# Varying a nanobody against a Kineosporia MmcQ/YjbR protein

The target is a DNA-binding protein of the MmcQ/YjbR family from Kineosporia, or possibly one domain of it. The site considered here is mostly helical and extends onto the loop at the end of the chain.

Target sequence: MDEVEVRAIALGLPETREQPHFAMTSFRVRGSIFATMPAERDSVHVFVPEEDVHNAVAEQPDSCEELWWGQKLDGVRVKLAGTDPSLVNWLLIAAWRQKAPKKLVADWLETNAEV

The binder is a 126-residue nanobody (VHH), whose framework carries the binding loops CDR1, CDR2 and CDR3.

Starting sequence: EVQLVESGGGLVQPGGSLRLSCAASGRFYSFIAMAWYRQAPGKGRELVAGISILDTTRYADSVKGRFTISRDNAKNTLYLQMNSLRPEDTAVYYCAAKSLYVDVRRGGRPGSDDYWGQGTLVTVSS

This is the structural model for those sequences.
Amino acid sequence: MDEVEVRAIALGLPETREQPHFAMTSFRVRGSIFATMPAERDSVHVFVPEEDVHNAVAEQPDSCEELWWGQKLDGVRVKLAGTDPSLVNWLLIAAWRQKAPKKLVADWLETNAEV
Amino acid sequence: EVQLVESGGGLVQPGGSLRLSCAASGRFYSFIAMAWYRQAPGKGRELVAGISILDTTRYADSVKGRFTISRDNAKNTLYLQMNSLRPEDTAVYYCAAKSLYVDVRRGGRPGSDDYWGQGTLVTVSS
């Protein structure tokens, strides 16, 4: 997959905007960052809980690595070349859900998914 | 491909307990809801309990106070603790899940997939 597909997924999420963030670009929901892409646009940094990081790295170790800020596990770095879009779709939704207001998440889930 | 596999069914006496498990296997998925359904012989399939990704739960009236749905994200497993079992709880119990995704081929519109397990039989009888 490539940066265009990352943008299609991220910007398809409710109230998500792309904004510059230092030398990177960021995806934000109501101002809160949930993902970034470095200047090279060859990877995406997705800020998800520890459980999701471990699951991603375990399932796709060739594409995923832990993303640390000092001693804090911030999320996962995903290499885009040769990566299945379903992985990035899963991670971006998880990251967005973590940062978005709970009512926005609940409304989106209610509108689009009934089991 | 995602597969849901139930376990923990069996024969139990009235008043007894069982714990059902549903393990999700396969590739990545963004499950936004998981649920237990049941189908008694000659009857339609009915919701027993559901849990959302926000941990909001719901229960059929017939099982409230006796059954507890839970999940373990680390093990990617859904549970149903069934207590105070009654003969009318006899059924095949199915695990179900719904994934929601952003469909890149449809310009970033929402899409969804439903997944069902094969079922596990629970028999409550003397």

Residues are numbered sequentially along each chain, not by an antibody scheme. All structures and binding effects described here are computed, and none has been measured in a laboratory. Each design makes one substitution in the running best and is compared with it.

## F28P in CDR1

With F28P in place, binding is expected to increase greatly relative to the starting design. The starting nanobody cannot be placed reliably on the target, whereas the variant can, although its P28 makes no lasting contact. Proline restricts the backbone, so it may favor a useful shape of CDR1, but direct contacts do not explain the gain. F28P is carried forward.

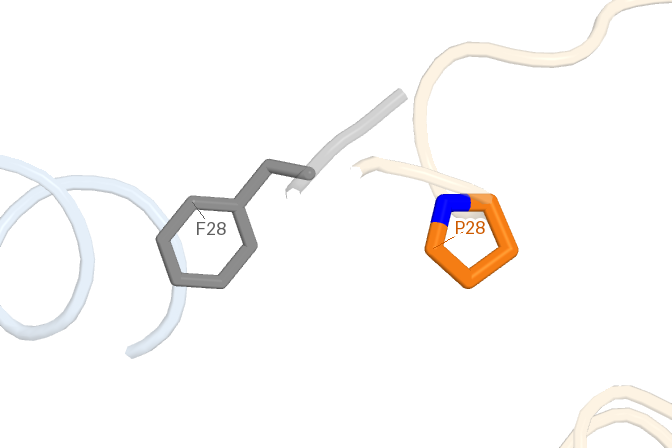
F28P, with the old binder laid onto the new pose, the old side chain gray and the new one orange; target residues, blue in close-ups, are too distant to appear here. Throughout, dashed lines are the polar contacts of just the one model drawn; the text counts only contacts that most of the models share.

## R27F in CDR1

With R27F, the binder is predicted to hold the target far less avidly. Binder R27 forms salt bridges with target E59 and D84 and a hydrogen bond to S86. Phenylalanine can do neither, and instead rests against target S86, L87 and W90. That packing apparently cannot replace the charge pairing, even with new polar contacts elsewhere to target E114 and V115. R27 stays.

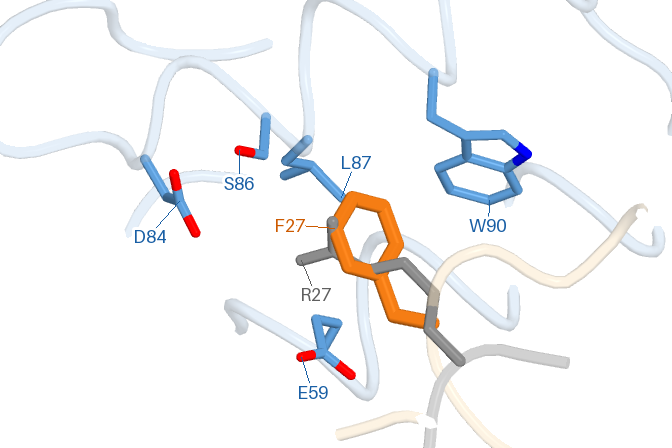
R27F beside target E59, D84, S86, L87 and W90.

## R27H in CDR1

If the binder carries R27H, it is predicted to bind less strongly. Histidine is polar, but shorter than arginine and mostly uncharged at neutral pH. The links to target E59, D84 and S86 disappear, and H27 finds no stable partner. Polarity alone seems insufficient here, and the running best is unchanged.

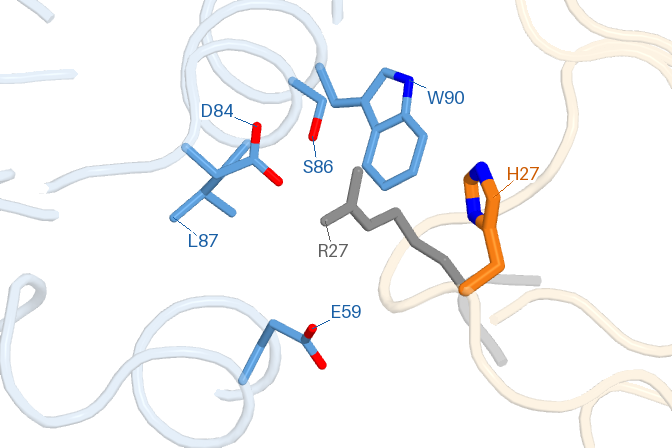
R27H beside target E59, D84, S86, L87 and W90.

## F31L in CDR1

Once F31L is introduced, binding is expected to increase relative to the running best. Neither phenylalanine nor leucine keeps a consistent hold on the target at this stage, so the contacts leave the gain unexplained. A smaller side chain that is still hydrophobic may simply fit the loop better. The running best now carries F28P and F31L.

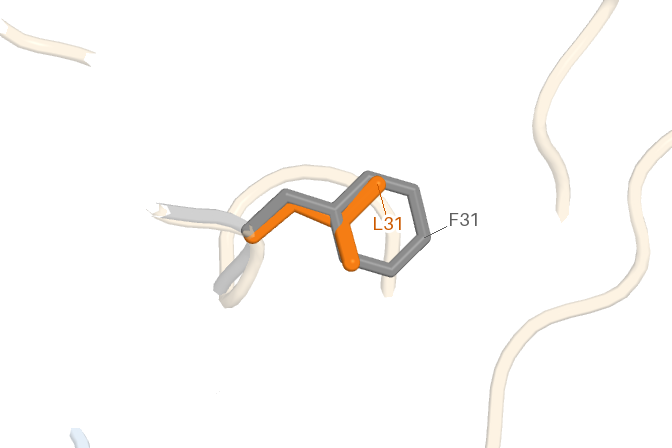
F31L, with no target residue near enough to be drawn.

## R58M in CDR2

With R58M, the modelled binder grips the target less avidly. Binder R58 makes a salt bridge with target E114 and a hydrogen bond to the backbone of V115, the last residue of the chain. Methionine is also long and flexible, but its side chain has no charge or hydrogen-bond donor, and it leaves this tail unengaged. That loss probably explains the decline, and R58 is retained.

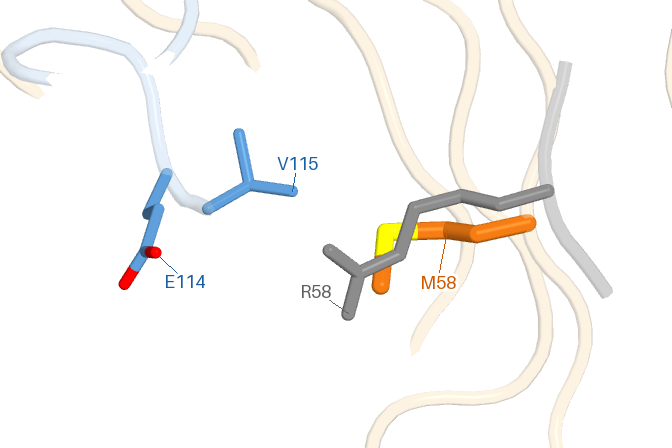
R58M with target E114 and V115.

## S112L in CDR3

If S112L is made, the binder is predicted to bind much less strongly. Binder S112 only grazes target N112, yet with leucine there the complex can no longer be modelled with confidence. There may be room only for a small residue, or the serine hydroxyl may support the loop. A light contact does not mean that a position is free to change. Serine stays.

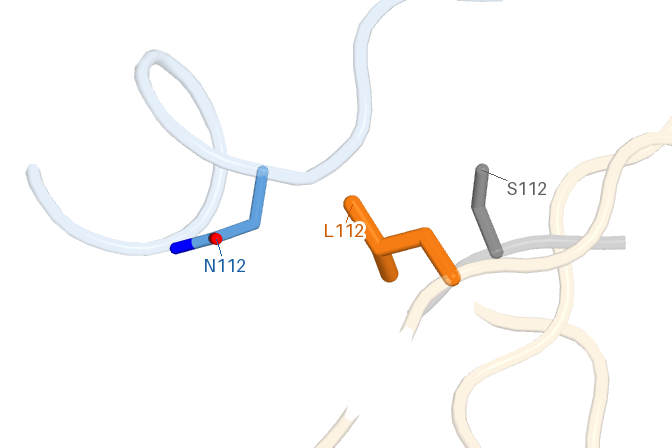
Binder S112L next to target N112.

## R27E in CDR1

For the R27E variant, binding is expected to fall far below that of the running best. Arginine pairs with target E59 and D84 and also contacts S86. Glutamate gives up these interactions and brings its own negative charge close to E59. Turning attraction into repulsion is the likely cause, and the substitution is dropped.

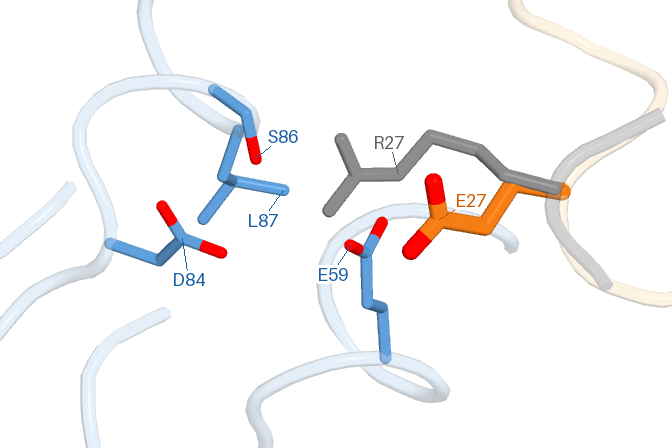
R27E among target E59, D84, S86 and L87.

## A33L in CDR1

With A33L, the binder is predicted to bind about as before. Alanine brushes target A113 and V115, and the larger leucine settles against both. Binder L47 and L54 gain packing too, but binder R58 loses its hydrogen bond to the backbone of target V115. The gains and the loss may offset each other. The running best keeps A33.

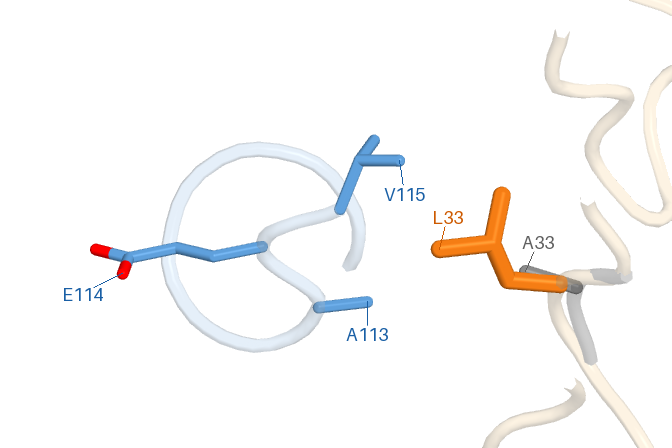
A33L with target A113, E114 and V115.

## P110F in CDR3

If the binder takes P110F, its computed binding is about as strong as before. Proline lies against target W108 and N112, and phenylalanine keeps these neighbors while reaching L13 and P14. Elsewhere, binder I53 gains contact with target L109, while binder L100 and V102 lose target A113 and G12, respectively. The ring seems to redistribute packing without a net benefit, so P110 remains.

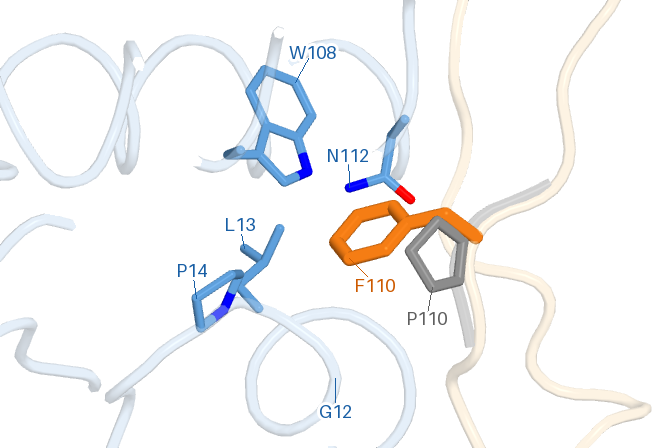
P110F with target G12, L13, P14, W108 and N112.

## L54M in CDR2

After L54M, binding is expected to stay roughly level with the running best. Both leucine and methionine sit against target A106 and L109. They are nonpolar and similar in size, which suggests that this patch of helix needs hydrophobic cover more than an exact shape. L54 is kept.

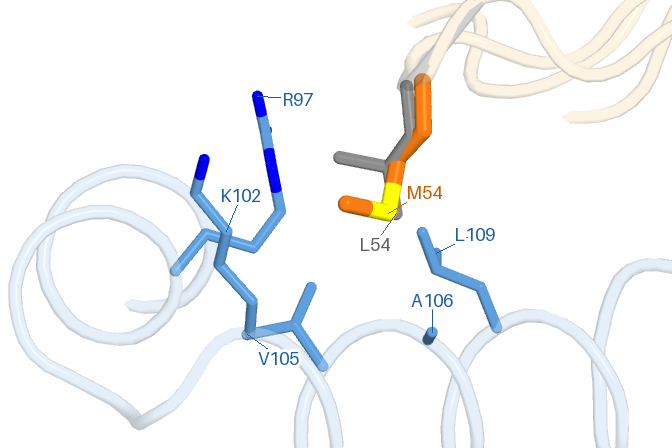
L54M with target R97, K102, V105, A106 and L109.

## V104E in CDR3

With V104E, the binder is predicted to attach far less avidly. Valine nestles against target A8 and I9, whereas glutamate keeps only the contact with A8. A carboxylate is costly to pull away from water, and this nonpolar patch offers it no partner. Together with the lost packing, that plausibly accounts for the drop. V104 stays.

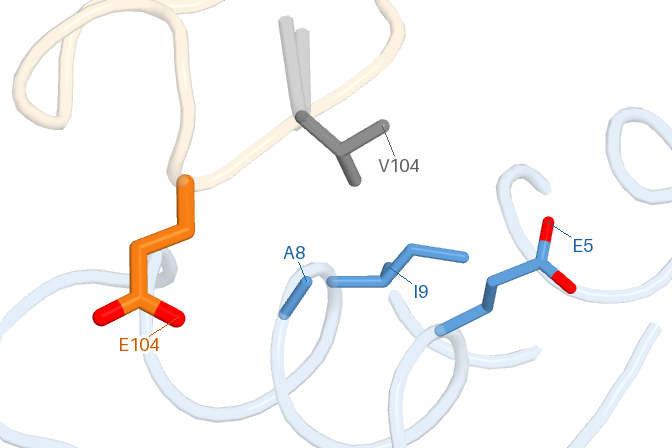
V104E near target E5, A8 and I9.

## Y29N in CDR1

If Y29N is introduced, the binder is expected to bind less strongly. Tyrosine lies against target N55 and W90 and hydrogen-bonds to E59. Asparagine instead hydrogen-bonds to target D52 and, through its backbone, to R97, while binder R27 loses its salt bridge with target D84. The new bonds apparently do not make up for losing the ring and for the accompanying rearrangement. The running best is unchanged.

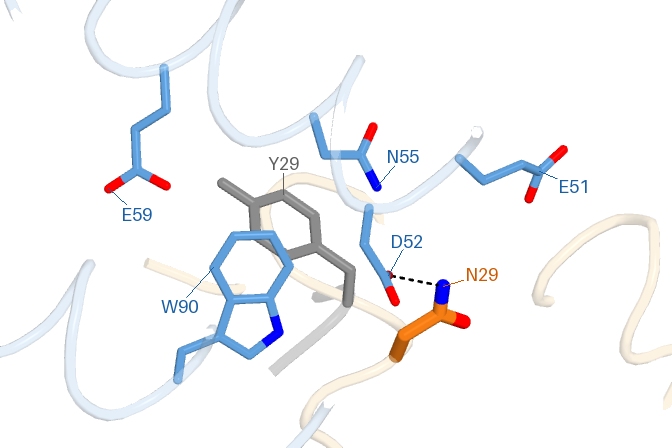
Y29N with target E51, D52, N55, E59 and W90.

## R27H in CDR1, alongside F31L

When R27H is made in the running best that now includes F31L, binding is expected to decrease sharply. Arginine's interactions with target E59, D84 and S86 are given up, and no dependable placement of the binder emerges. The penalty is larger than it was before F31L, so the size of an effect may depend on the surrounding sequence. R27 is again retained.

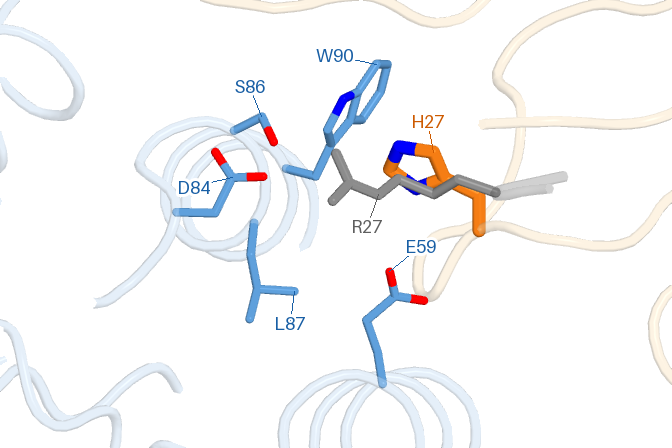
R27H in the design containing F31L, with target E59, D84, S86, L87 and W90.

## Y29F in CDR1

With Y29F, the binder is predicted to bind more avidly. Only a hydroxyl is removed, but the binder shifts on the target. Tyrosine's contacts with target N55, E59 and W90 go, and F29 forms no persistent ones of its own. Binder P28 now meets target N55 and W90, and the backbone of binder S30 hydrogen-bonds to target R97.

The shift has costs, as binder R27 loses its salt bridge with target D84 and its packing against S86, and binder I32 parts from target L109. The benefit therefore seems to come from how the whole loop sits. Since asparagine fared worse, the ring may help to shape that loop. Y29F joins F28P and F31L in the running best.

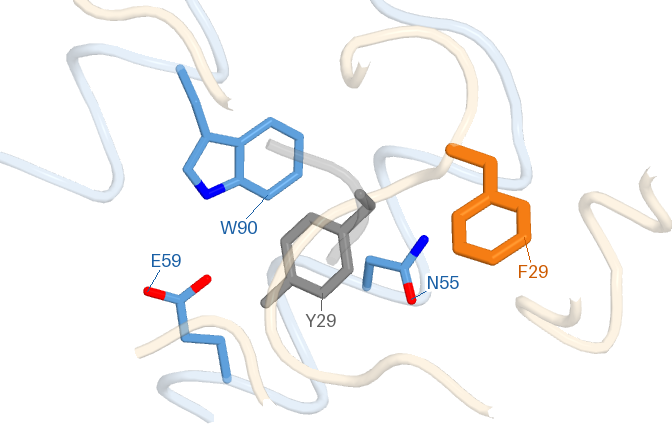
Y29F with target N55, E59 and W90.

## Y101V in CDR3

If the binder carries Y101V, it is predicted to bind far less strongly. Tyrosine and valine both make only glancing contact with target N89, I93 and W108, so the local contacts do not explain the result. Binder L100 changes partners, while binder P28 and Y37 lose packing against target N55 and V115, respectively. Tyrosine may support a CDR3 shape on which the wider interface depends. It is retained.

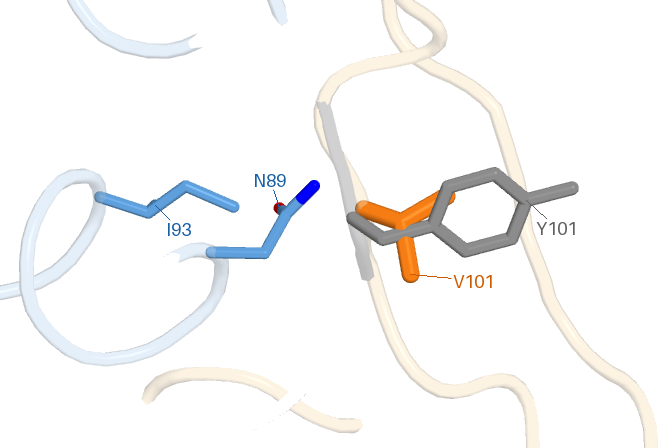
Y101V beside target N89 and I93.

## R106Q in CDR3

Once R106Q is made, binding is expected to remain about level with the running best. Neither residue engages the target consistently. Unlike binder R27 and R58, this arginine has no acidic partner on the target, which is probably why its charge matters little. With no gain, R106 stays.

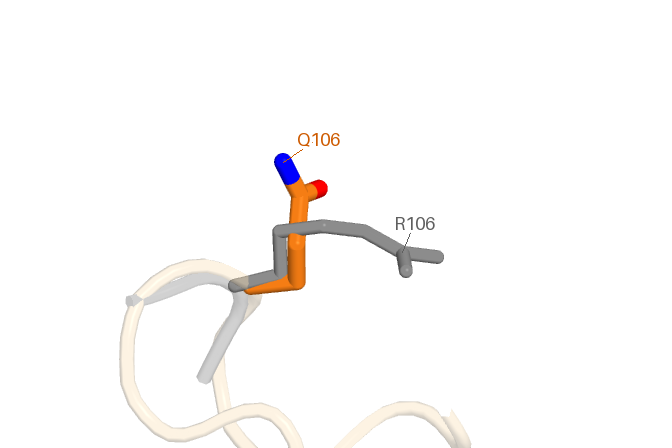
R106Q, with no target residue close enough to be shown.

## V102I in CDR3

With V102I, the modelled binder holds the target far less avidly. Valine fits among target I9, L13, I93 and W108, and its backbone hydrogen-bonds to N89. Isoleucine keeps all of this and adds target G12, and nearby binder residues gain packing too.

Farther away, binder P28 and A33 lose contact with target N55 and E114, respectively, and binder Y37 loses its hydrogen bond to target V115. The extra carbon may overfill a snug spot and disturb the fit elsewhere. More local contact need not make a better design, and V102 is kept.

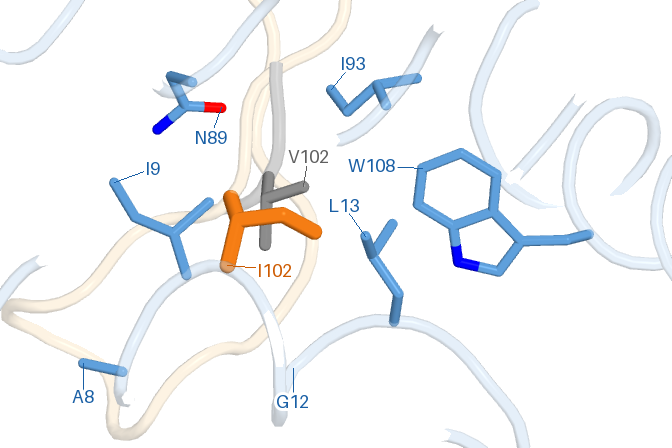
V102I among target A8, I9, G12, L13, N89, I93 and W108.

## K98E in CDR3

If K98E is introduced, the binder is expected to bind much less strongly. Lysine lies along target N112, E114 and V115, while the glutamate variant cannot be placed with any certainty. Although K98 shows no salt bridge, the target's tail is acidic, so a shorter, negative side chain could both lose packing and be repelled. K98 stays.

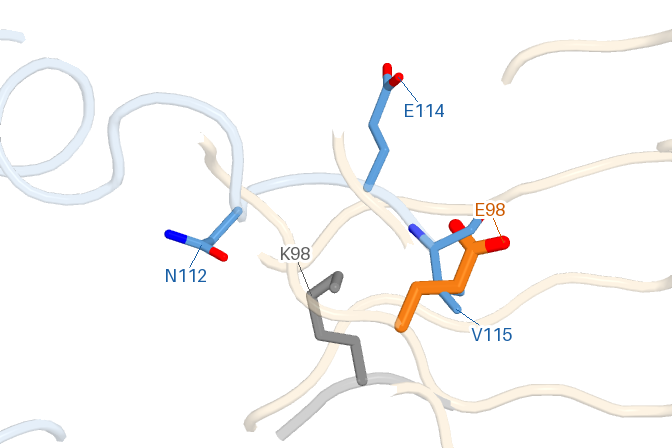
K98E, with the variant laid onto the earlier design's pose, beside target N112, E114 and V115.

## The design with F28P, Y29F and F31L

The best design overall carries F28P, Y29F and F31L, all in CDR1. It is predicted to bind far better than the start, and its interface is modelled with confidence.

Final sequence: EVQLVESGGGLVQPGGSLRLSCAASGRPFSLIAMAWYRQAPGKGRELVAGISILDTTRYADSVKGRFTISRDNAKNTLYLQMNSLRPEDTAVYYCAAKSLYVDVRRGGRPGSDDYWGQGTLVTVSS

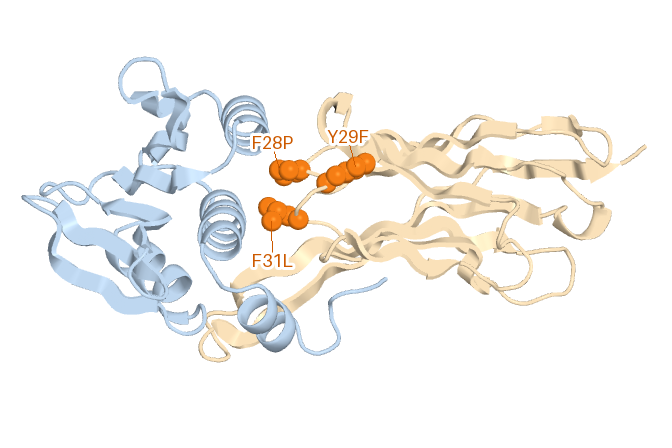
The whole final complex, with the target pale blue, the binder pale orange and the side chains from F28P, Y29F and F31L as orange spheres.

## What this target wants from a binder

The predictions favor positive side chains facing the target's acidic regions: binder R27 at target E59, and binder R58 and K98 at the tail around E114 and V115. Every replacement tried at these positions lowers predicted binding. The final model also links binder R109 to target E110, Y37 to target V115, and I53 to target R97, L109 and A113, though these binder positions were not varied.

On the nonpolar surfaces, the predictions favor hydrophobic residues of fitting size. Valine suits binder position 102, among target I9, L13, I93 and W108, and position 104, against target A8 and I9. Leucine or methionine serves at binder position 54. In CDR1, the preferred set is P28 against target D52, N55 and W90, L31 against target W90, I93 and A94 in the final pose, and F29, whose role seems indirect.

The computed results argue against extra bulk at binder positions 102 and 112, a negative charge at 104, and trading the rings at 29 and 101 for small side chains. Binder positions 33, 54, 106 and 110 tolerate the substitutions tried, but none of those brings a predicted gain.